Nanobody design against an Actinomycetota transcriptional regulator

The target is a transcriptional regulator from Actinomycetota, possibly a single domain of it: MFDTDQYWVQAAPFRALVARFLDLTGLPWPLIARHAGVPPAVVHRLLYGRDGRAPGRIPSDCARRLLAVDETQLVRLARDRYR

The starting nanobody, numbered sequentially along its chain: QVQLQESGGGLVQAGGSLRLSCAASGNISNIVNTGWYRQAPGKERELVASILVNGVTDYADSVKGRFTISRDNAKNTVYLQMNSLKPEDTAVYYCAADELRPSRSRGGEDNGYDYWGQGTQVTVSS

Folding the sequences together gives this model.
């Protein structure tokens, strides 16, 4: 859907951002992806790669959505889920 | 259009320190990340450190604990403080930045942008 006409940005900073969300909250990565509105496959590739290879770039739209995540809301979501 | 200018490279003895600067000019309002890359002779270019617009940083394992990336928004400048330098840090260091553009529907011609500086040589003598 986004692969042929997308603007792309370097992936590594966004892997670091997703890793931070996981560390802060303890949420499963699929919930991070859903909360951000990012396709699960994109988040999975950021964290675990594909065939042992980390992605070099991700779609700019996905990057924008990850940057828009409010960490306070994520922490609250985690507290509600794990009470 | 974005222009990136590196400075601060040079010759230093092992164990020493250098600070690289990357000054950005032009239409910089959409820059989403800035990073430092390096390339030694005969080796592939590698990411050294990056910083997102929101301040989140990432480092290559080989430099973690020794190098620090930071940004001065007033000067539109990203720095790489390099401490405890080793001969294997010898390379040309490049500043690079990505823009974050609005998503386009299918059929668009625009791709993501990479902007690169000209590079600055860092040489660490033993």
């Amino acid at each position: 859907m986004f692969d042929t006409d997308q603007y792309w940005v370097q992936a590594a900073p966004f892997r670091a951002l997703v890793a931070r969300f996981l560390d802060l909250t303890g949420l499963p990565w699929p919930l991070i992806a859903r909360h951000a509105g990012v396709p699960p496959a994109v988040v999975h590739r950021l964290l675990y790669g594909r065939d042992g290879r980390a992605p070099g770039r991700i779609p700019s739209d996905c990057a924008r959505r990850l940057l828009a995540v409010d960490e306070t809301q994520l922490v609250r979501l985690a507290r509600d889920r794990y009470r | 259009q974005v222009q990136l200018q590196e400075s601060g490279g040079g010759l230093v003895q092992a164990g020493g320190s250098l600070r690289l600067s990357c000054a950005a000019s032009g239409n910089i309002s959409n820059i989403v990340n800035t990073g430092w890359y390096r390339q030694a002779p005969g080796k592939e270019r590698e990411l050294v450190a990056s910083i997102l617009v929101n301040g989140v940083t990432d480092y290559a394992d080989s430099v973690k604990g020794r190098f620090t990336i930071s940004r001065d928004n007033a000067k539109n400048t990203v720095y790489l403080q390099m401490n405890s330098l080793k001969p294997e840090d010898t390379a040309v260091y490049y500043c690079a930045a990505d823009e974050l553009r609005p998503s386009r529907s299918r059929g668009g011609e625009d791709n993501g942008y990479d902007y690169w500086g000209q590079g600055t040589q860092v040489t660490v003598s033993s």

Every structure here, and every verdict on binding, comes from computation rather than measurement.

1. When R106H, G112E and D114S enter CDR3 of the starting nanobody, predicted binding weakens. The candidate has no reliable pose, so we can only examine what it gives up. Binder R106 and G112 merely graze the target, but D114 forms a salt bridge with target R57. Serine cannot supply that charge, a plausible cost.

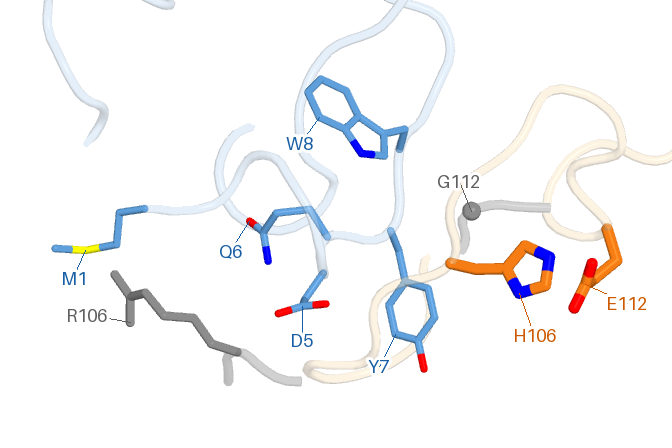
R106H and G112E overlaid on the earlier pose near target D5, Y7 and W8, with old side chains gray, new ones orange and target residues blue. Here and below, any dashes link polar atoms that lie close in one sampled model; the text counts only contacts that most of the models share.

2. Let's talk about V53L, N54I and P102S. They hurt predicted binding, leaving the placement uncertain. In CDR2, V53 rests against target L67, while N54 and CDR3's P102 make only faint contact. Leucine and isoleucine seem reasonable beside a hydrophobic residue, so the contacts offer no clear explanation.

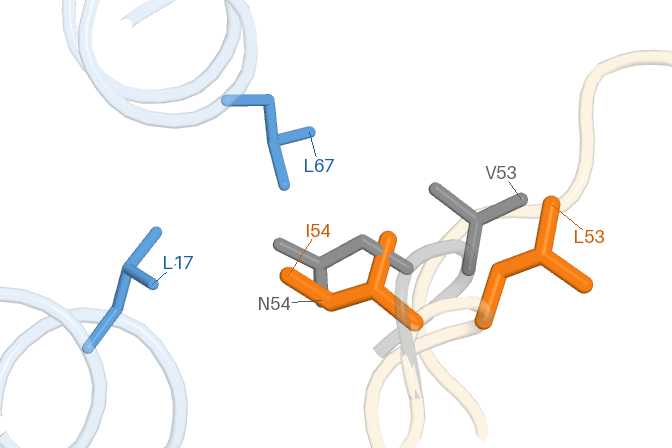
N54I and V53L beside target L17 and L67.

3. Introduced into CDR3, R104F, G112Y and D114Y are a predicted setback, with no dependable pose. Aromatic rings replace two residues that hardly reach the target, along with the aspartate that pairs with target R57. Losing that charge may matter, though so might the added bulk.

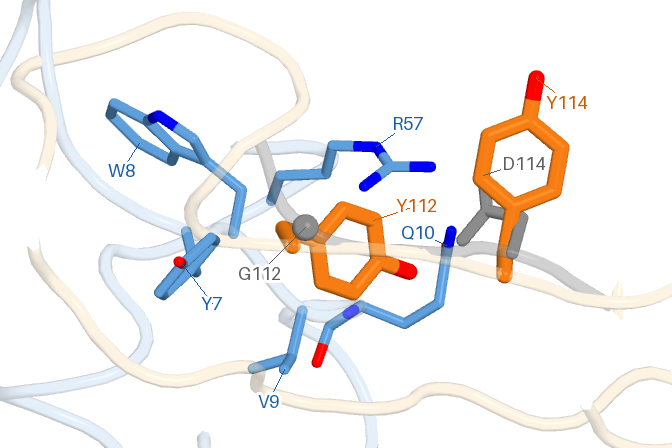
G112Y and D114Y overlaid on the earlier pose near target Y7, W8, Q10 and R57.

4. With N33S, D58V and D98R, modelled binding drops and no convincing complex forms. In the parent sequence, CDR1's N33 touches target P13, and CDR2's D58 touches target A16. CDR3's D98 lies against target V9 and hydrogen-bonds to the backbone of target Q10, a role that a long, positive arginine may fill poorly.

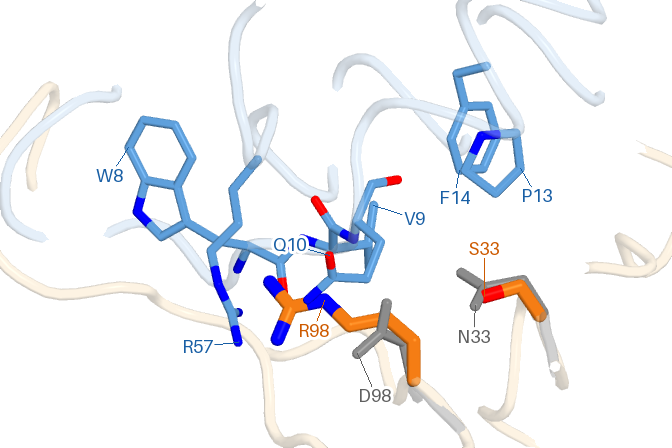
D98R and N33S overlaid on the earlier pose near target V9, Q10, P13 and R57.

5. Now consider V32L, S105T and G112N. They lower expected binding, and the pose is unresolved. CDR1's V32 only brushes target F14 and L67, G112 brushes target Y7 and W8, and S105 has no stable partner. Such light contacts don't explain the loss. We still hold the starting sequence.

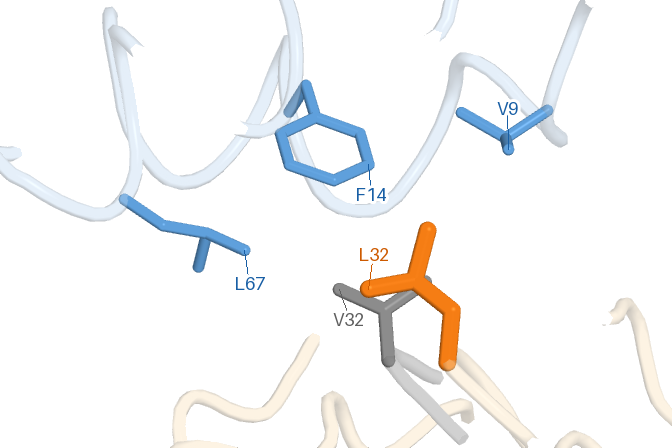
V32L near target V9, F14 and L67.

6. Together, V56F and G108E are a predicted improvement, and this candidate becomes the parent sequence. In CDR2, phenylalanine keeps valine's contacts with target A16 and L17 and extends to R20. In CDR3, where glycine had no steady partner, E108 forms a salt bridge with target R45, lies against W8 and P55, and makes backbone-to-backbone hydrogen bonds with G56 and R57. The pose shifts: binder L52 reaches target L67, D98 pairs with target R57, and L100's backbone bonds to target S60. Either replacement could drive the gain.

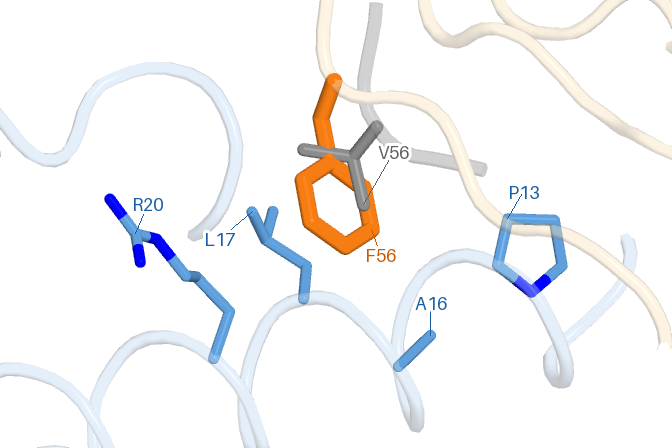
V56F beside target P13, A16, L17 and R20.

7. When we introduce F56Q, S105Y and E108D, predicted binding falls sharply, with no trustworthy pose. Glutamine removes the ring lying on target A16, L17 and R20, and tyrosine adds bulk near target Q6. Aspartate keeps E108's charge but is one carbon shorter, perhaps too short to reach target R45 while the backbone bonds hold.

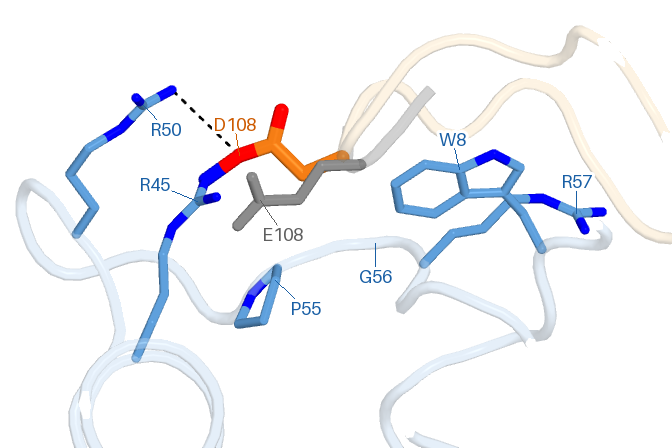
E108D among target W8, R45, P55, G56 and R57.

8. Let's look at L52H and D114K. They badly hurt predicted binding, and the nanobody finds no clear placement. CDR2's L52 sits on the hydrophobic patch of target P13, F14, L17 and L67, which probably suits polar histidine less well. Meanwhile, D114K puts a positive charge where an acid paired with target R57.

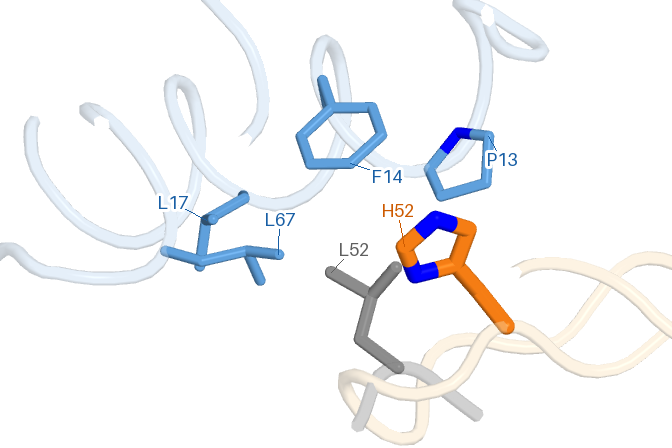
L52H against target P13, F14, L17 and L67.

9. Introduced into this binder, N54Y, R106K and N111K are about neutral for predicted binding, so we keep the parent sequence. Y54 touches target L67 as asparagine did. K106 loses arginine's contacts with target W8 and R57, but also its like-charge encounter with the latter. K111 trades a backbone hydrogen bond to target Q10 for contact with Y7. As the pose shifts, framework L47 meets target A12 and binder S50 meets target P13, while L52 leaves target P13 and F14. Gains and losses appear to cancel.

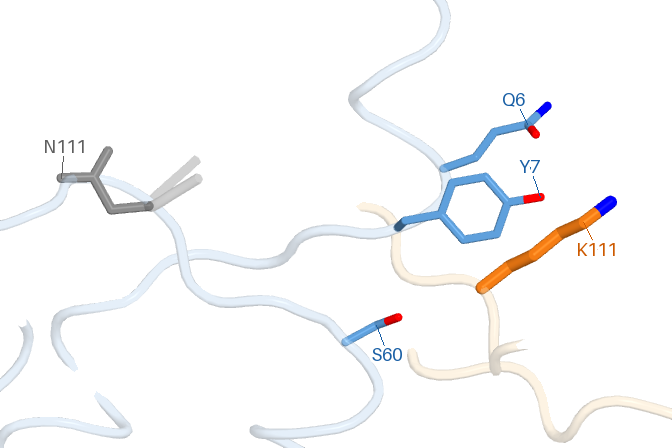
N111K near target Q6, Y7 and S60, with the old binder overlaid on the new pose.

10. When L100F and N111D go into CDR3, predicted binding improves greatly, and we carry both forward. Leucine lay against target S60 and R64. Phenylalanine keeps the backbone bond to target S60 and spans R64 and L67, plausibly covering more nonpolar surface. D111 preserves the backbone bond to target Q10, and binder D110 gains one to target R57. The extra acid may also suit this arginine-rich face, so the credit stays with the pair.

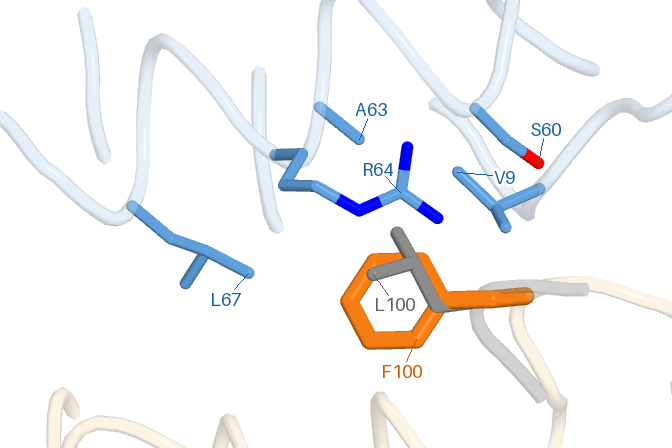
L100F among target V9, S60, A63, R64 and L67.

11. Take N54D, D98R and D110T. They do heavy damage to modelled binding, and no reliable pose remains. N54D puts a charge beside hydrophobic target L67. D98R turns a salt bridge with target R57 into likely repulsion and threatens the bond to target Q10. D110T removes another acid close to that arginine.

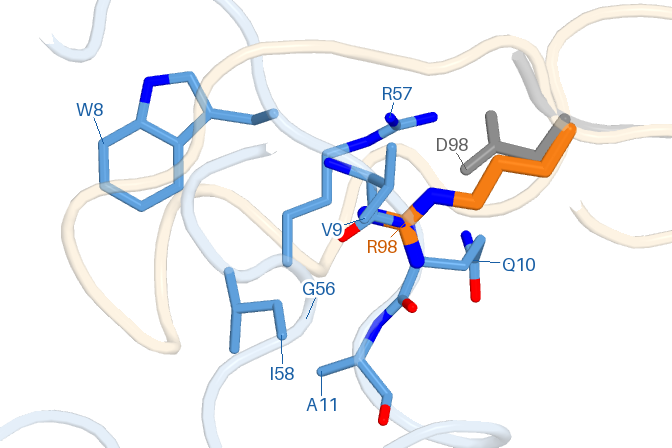
D98R overlaid on the earlier pose near target V9, Q10 and R57.

12. In this binder, N33G and L52N are a major predicted setback, leaving the complex ill defined. Glycine removes the side chain touching target P13, and asparagine replaces the leucine on target P13, F14, L17 and L67. As with histidine, a polar residue seems a poor match for this patch, although neither is tested alone.

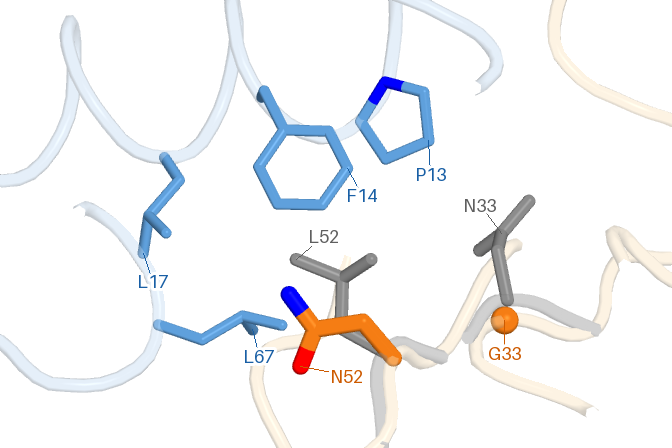
L52N and N33G overlaid on the earlier pose near target P13, F14, L17 and L67.

13. With R101Y, G107S and G112D in CDR3, predicted binding improves, giving us a new parent sequence. Y101 stays against target Y7 but hydrogen-bonds to target R64, where arginine bonded to Y7. S107 remains peripheral, D112 retains glycine's backbone bonds to target Q10 and R57, and binder R106 gains contact with target W8. A more negative loop may help. Evidently, position 112 can take a side chain in this pose, despite the earlier losses.

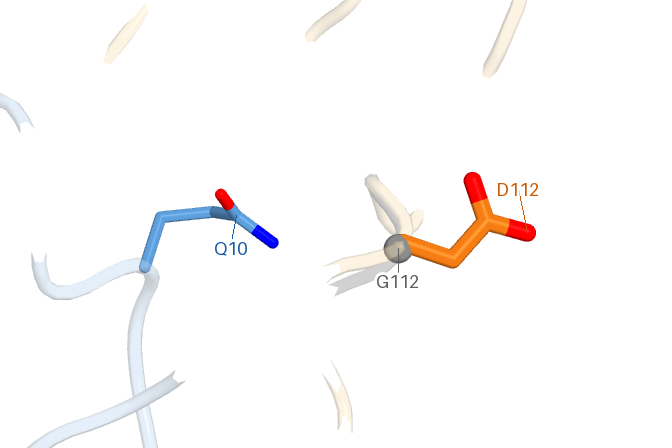
G112D beside target Q10.

14. Let's talk about F56K, R104K and Y113T. They help predicted binding, and all are kept. K56 gives up target A16, still lies along L17 and R20, and forms a salt bridge with E71, despite R20's like charge. Where arginine had no steady contact, K104 meets target Y7 and pairs with D5. T113 largely releases target Q10. Binder F100, Y101 and P102 gain contacts with target A63, S60 and W8, respectively, while V32 and V53 lose packing and D98 loses its hydrogen bond. The new salt bridges may outweigh those losses.

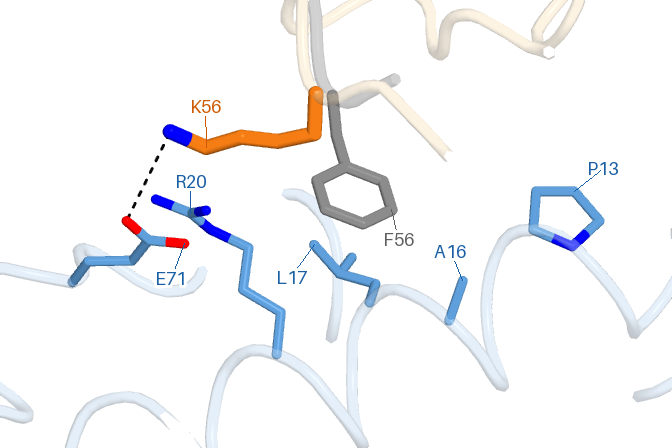
F56K near target A16, L17, R20 and E71.

15. Introduced together, D98N, R106Y and D112P are a severe setback for expected binding, with no credible pose. Asparagine neutralizes the acid against target Q10, and tyrosine replaces the arginine against target R57. Proline lacks an amide hydrogen and restricts the backbone, so it could disrupt position 112's bonds to both of those target residues.

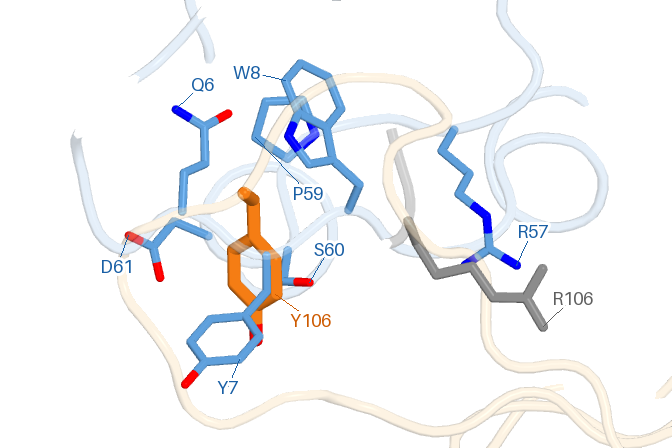
R106Y overlaid on the earlier pose near target Y7, W8, R57 and S60.

16. When V32K and P102V are introduced, predicted binding weakens greatly and the pose becomes uncertain. Lysine brings a charge close to hydrophobic target V9, F14 and L67. Valine removes the proline ring resting on target W8 and V9, possibly loosening CDR3 as well. Either could be responsible.

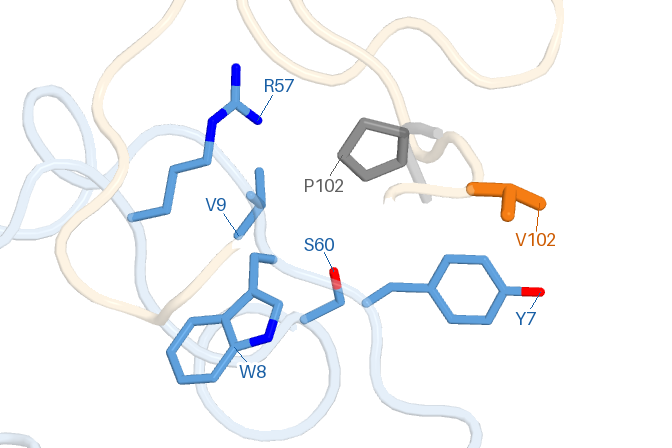
P102V near target Y7, W8 and V9.

The best design is candidate 14, with a confidently modelled interface and far better predicted binding than the start: QVQLQESGGGLVQAGGSLRLSCAASGNISNIVNTGWYRQAPGKERELVASILVNGKTDYADSVKGRFTISRDNAKNTVYLQMNSLKPEDTAVYYCAADEFYPSKSRSEEDDDTDYWGQGTQVTVSS

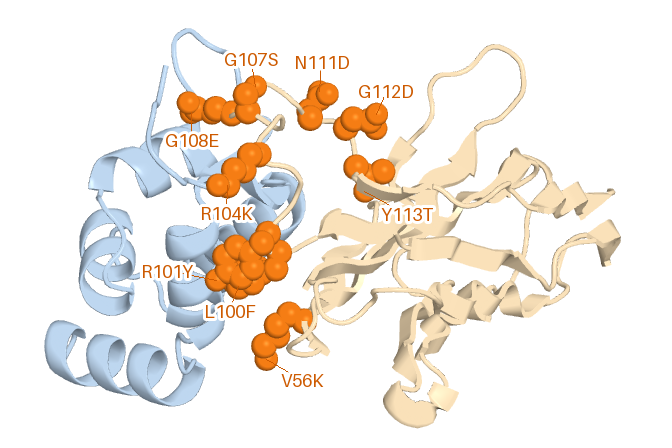
The final complex, with the target pale blue, the binder pale orange and side chains that differ from the start as orange spheres.

So what does this target want? The predictions favor hydrophobic side chains against its helices: binder L52 on target P13, F14, L17 and L67, and F100 on target A63, R64 and L67. Position 56 takes phenylalanine or lysine, both able to lie along target L17 and R20, with lysine also reaching E71. Against target D5 through V9, the models favor the rings of Y101 and P102 and the positive charge of K104.

They also favor an acidic CDR3, with E108 paired to target R45, D114 paired to target R57, and D98 against target Q10. The backbone at binder positions 108 and 110 to 112 should stay available for hydrogen bonds to target Q10, G56 and R57.

The predictions argue against polar residues at binder position 52, removing the acid at 98 or 114, shortening E108, placing proline at 112 or replacing it at 102. Every candidate combines replacements, so each of these preferences remains an inference.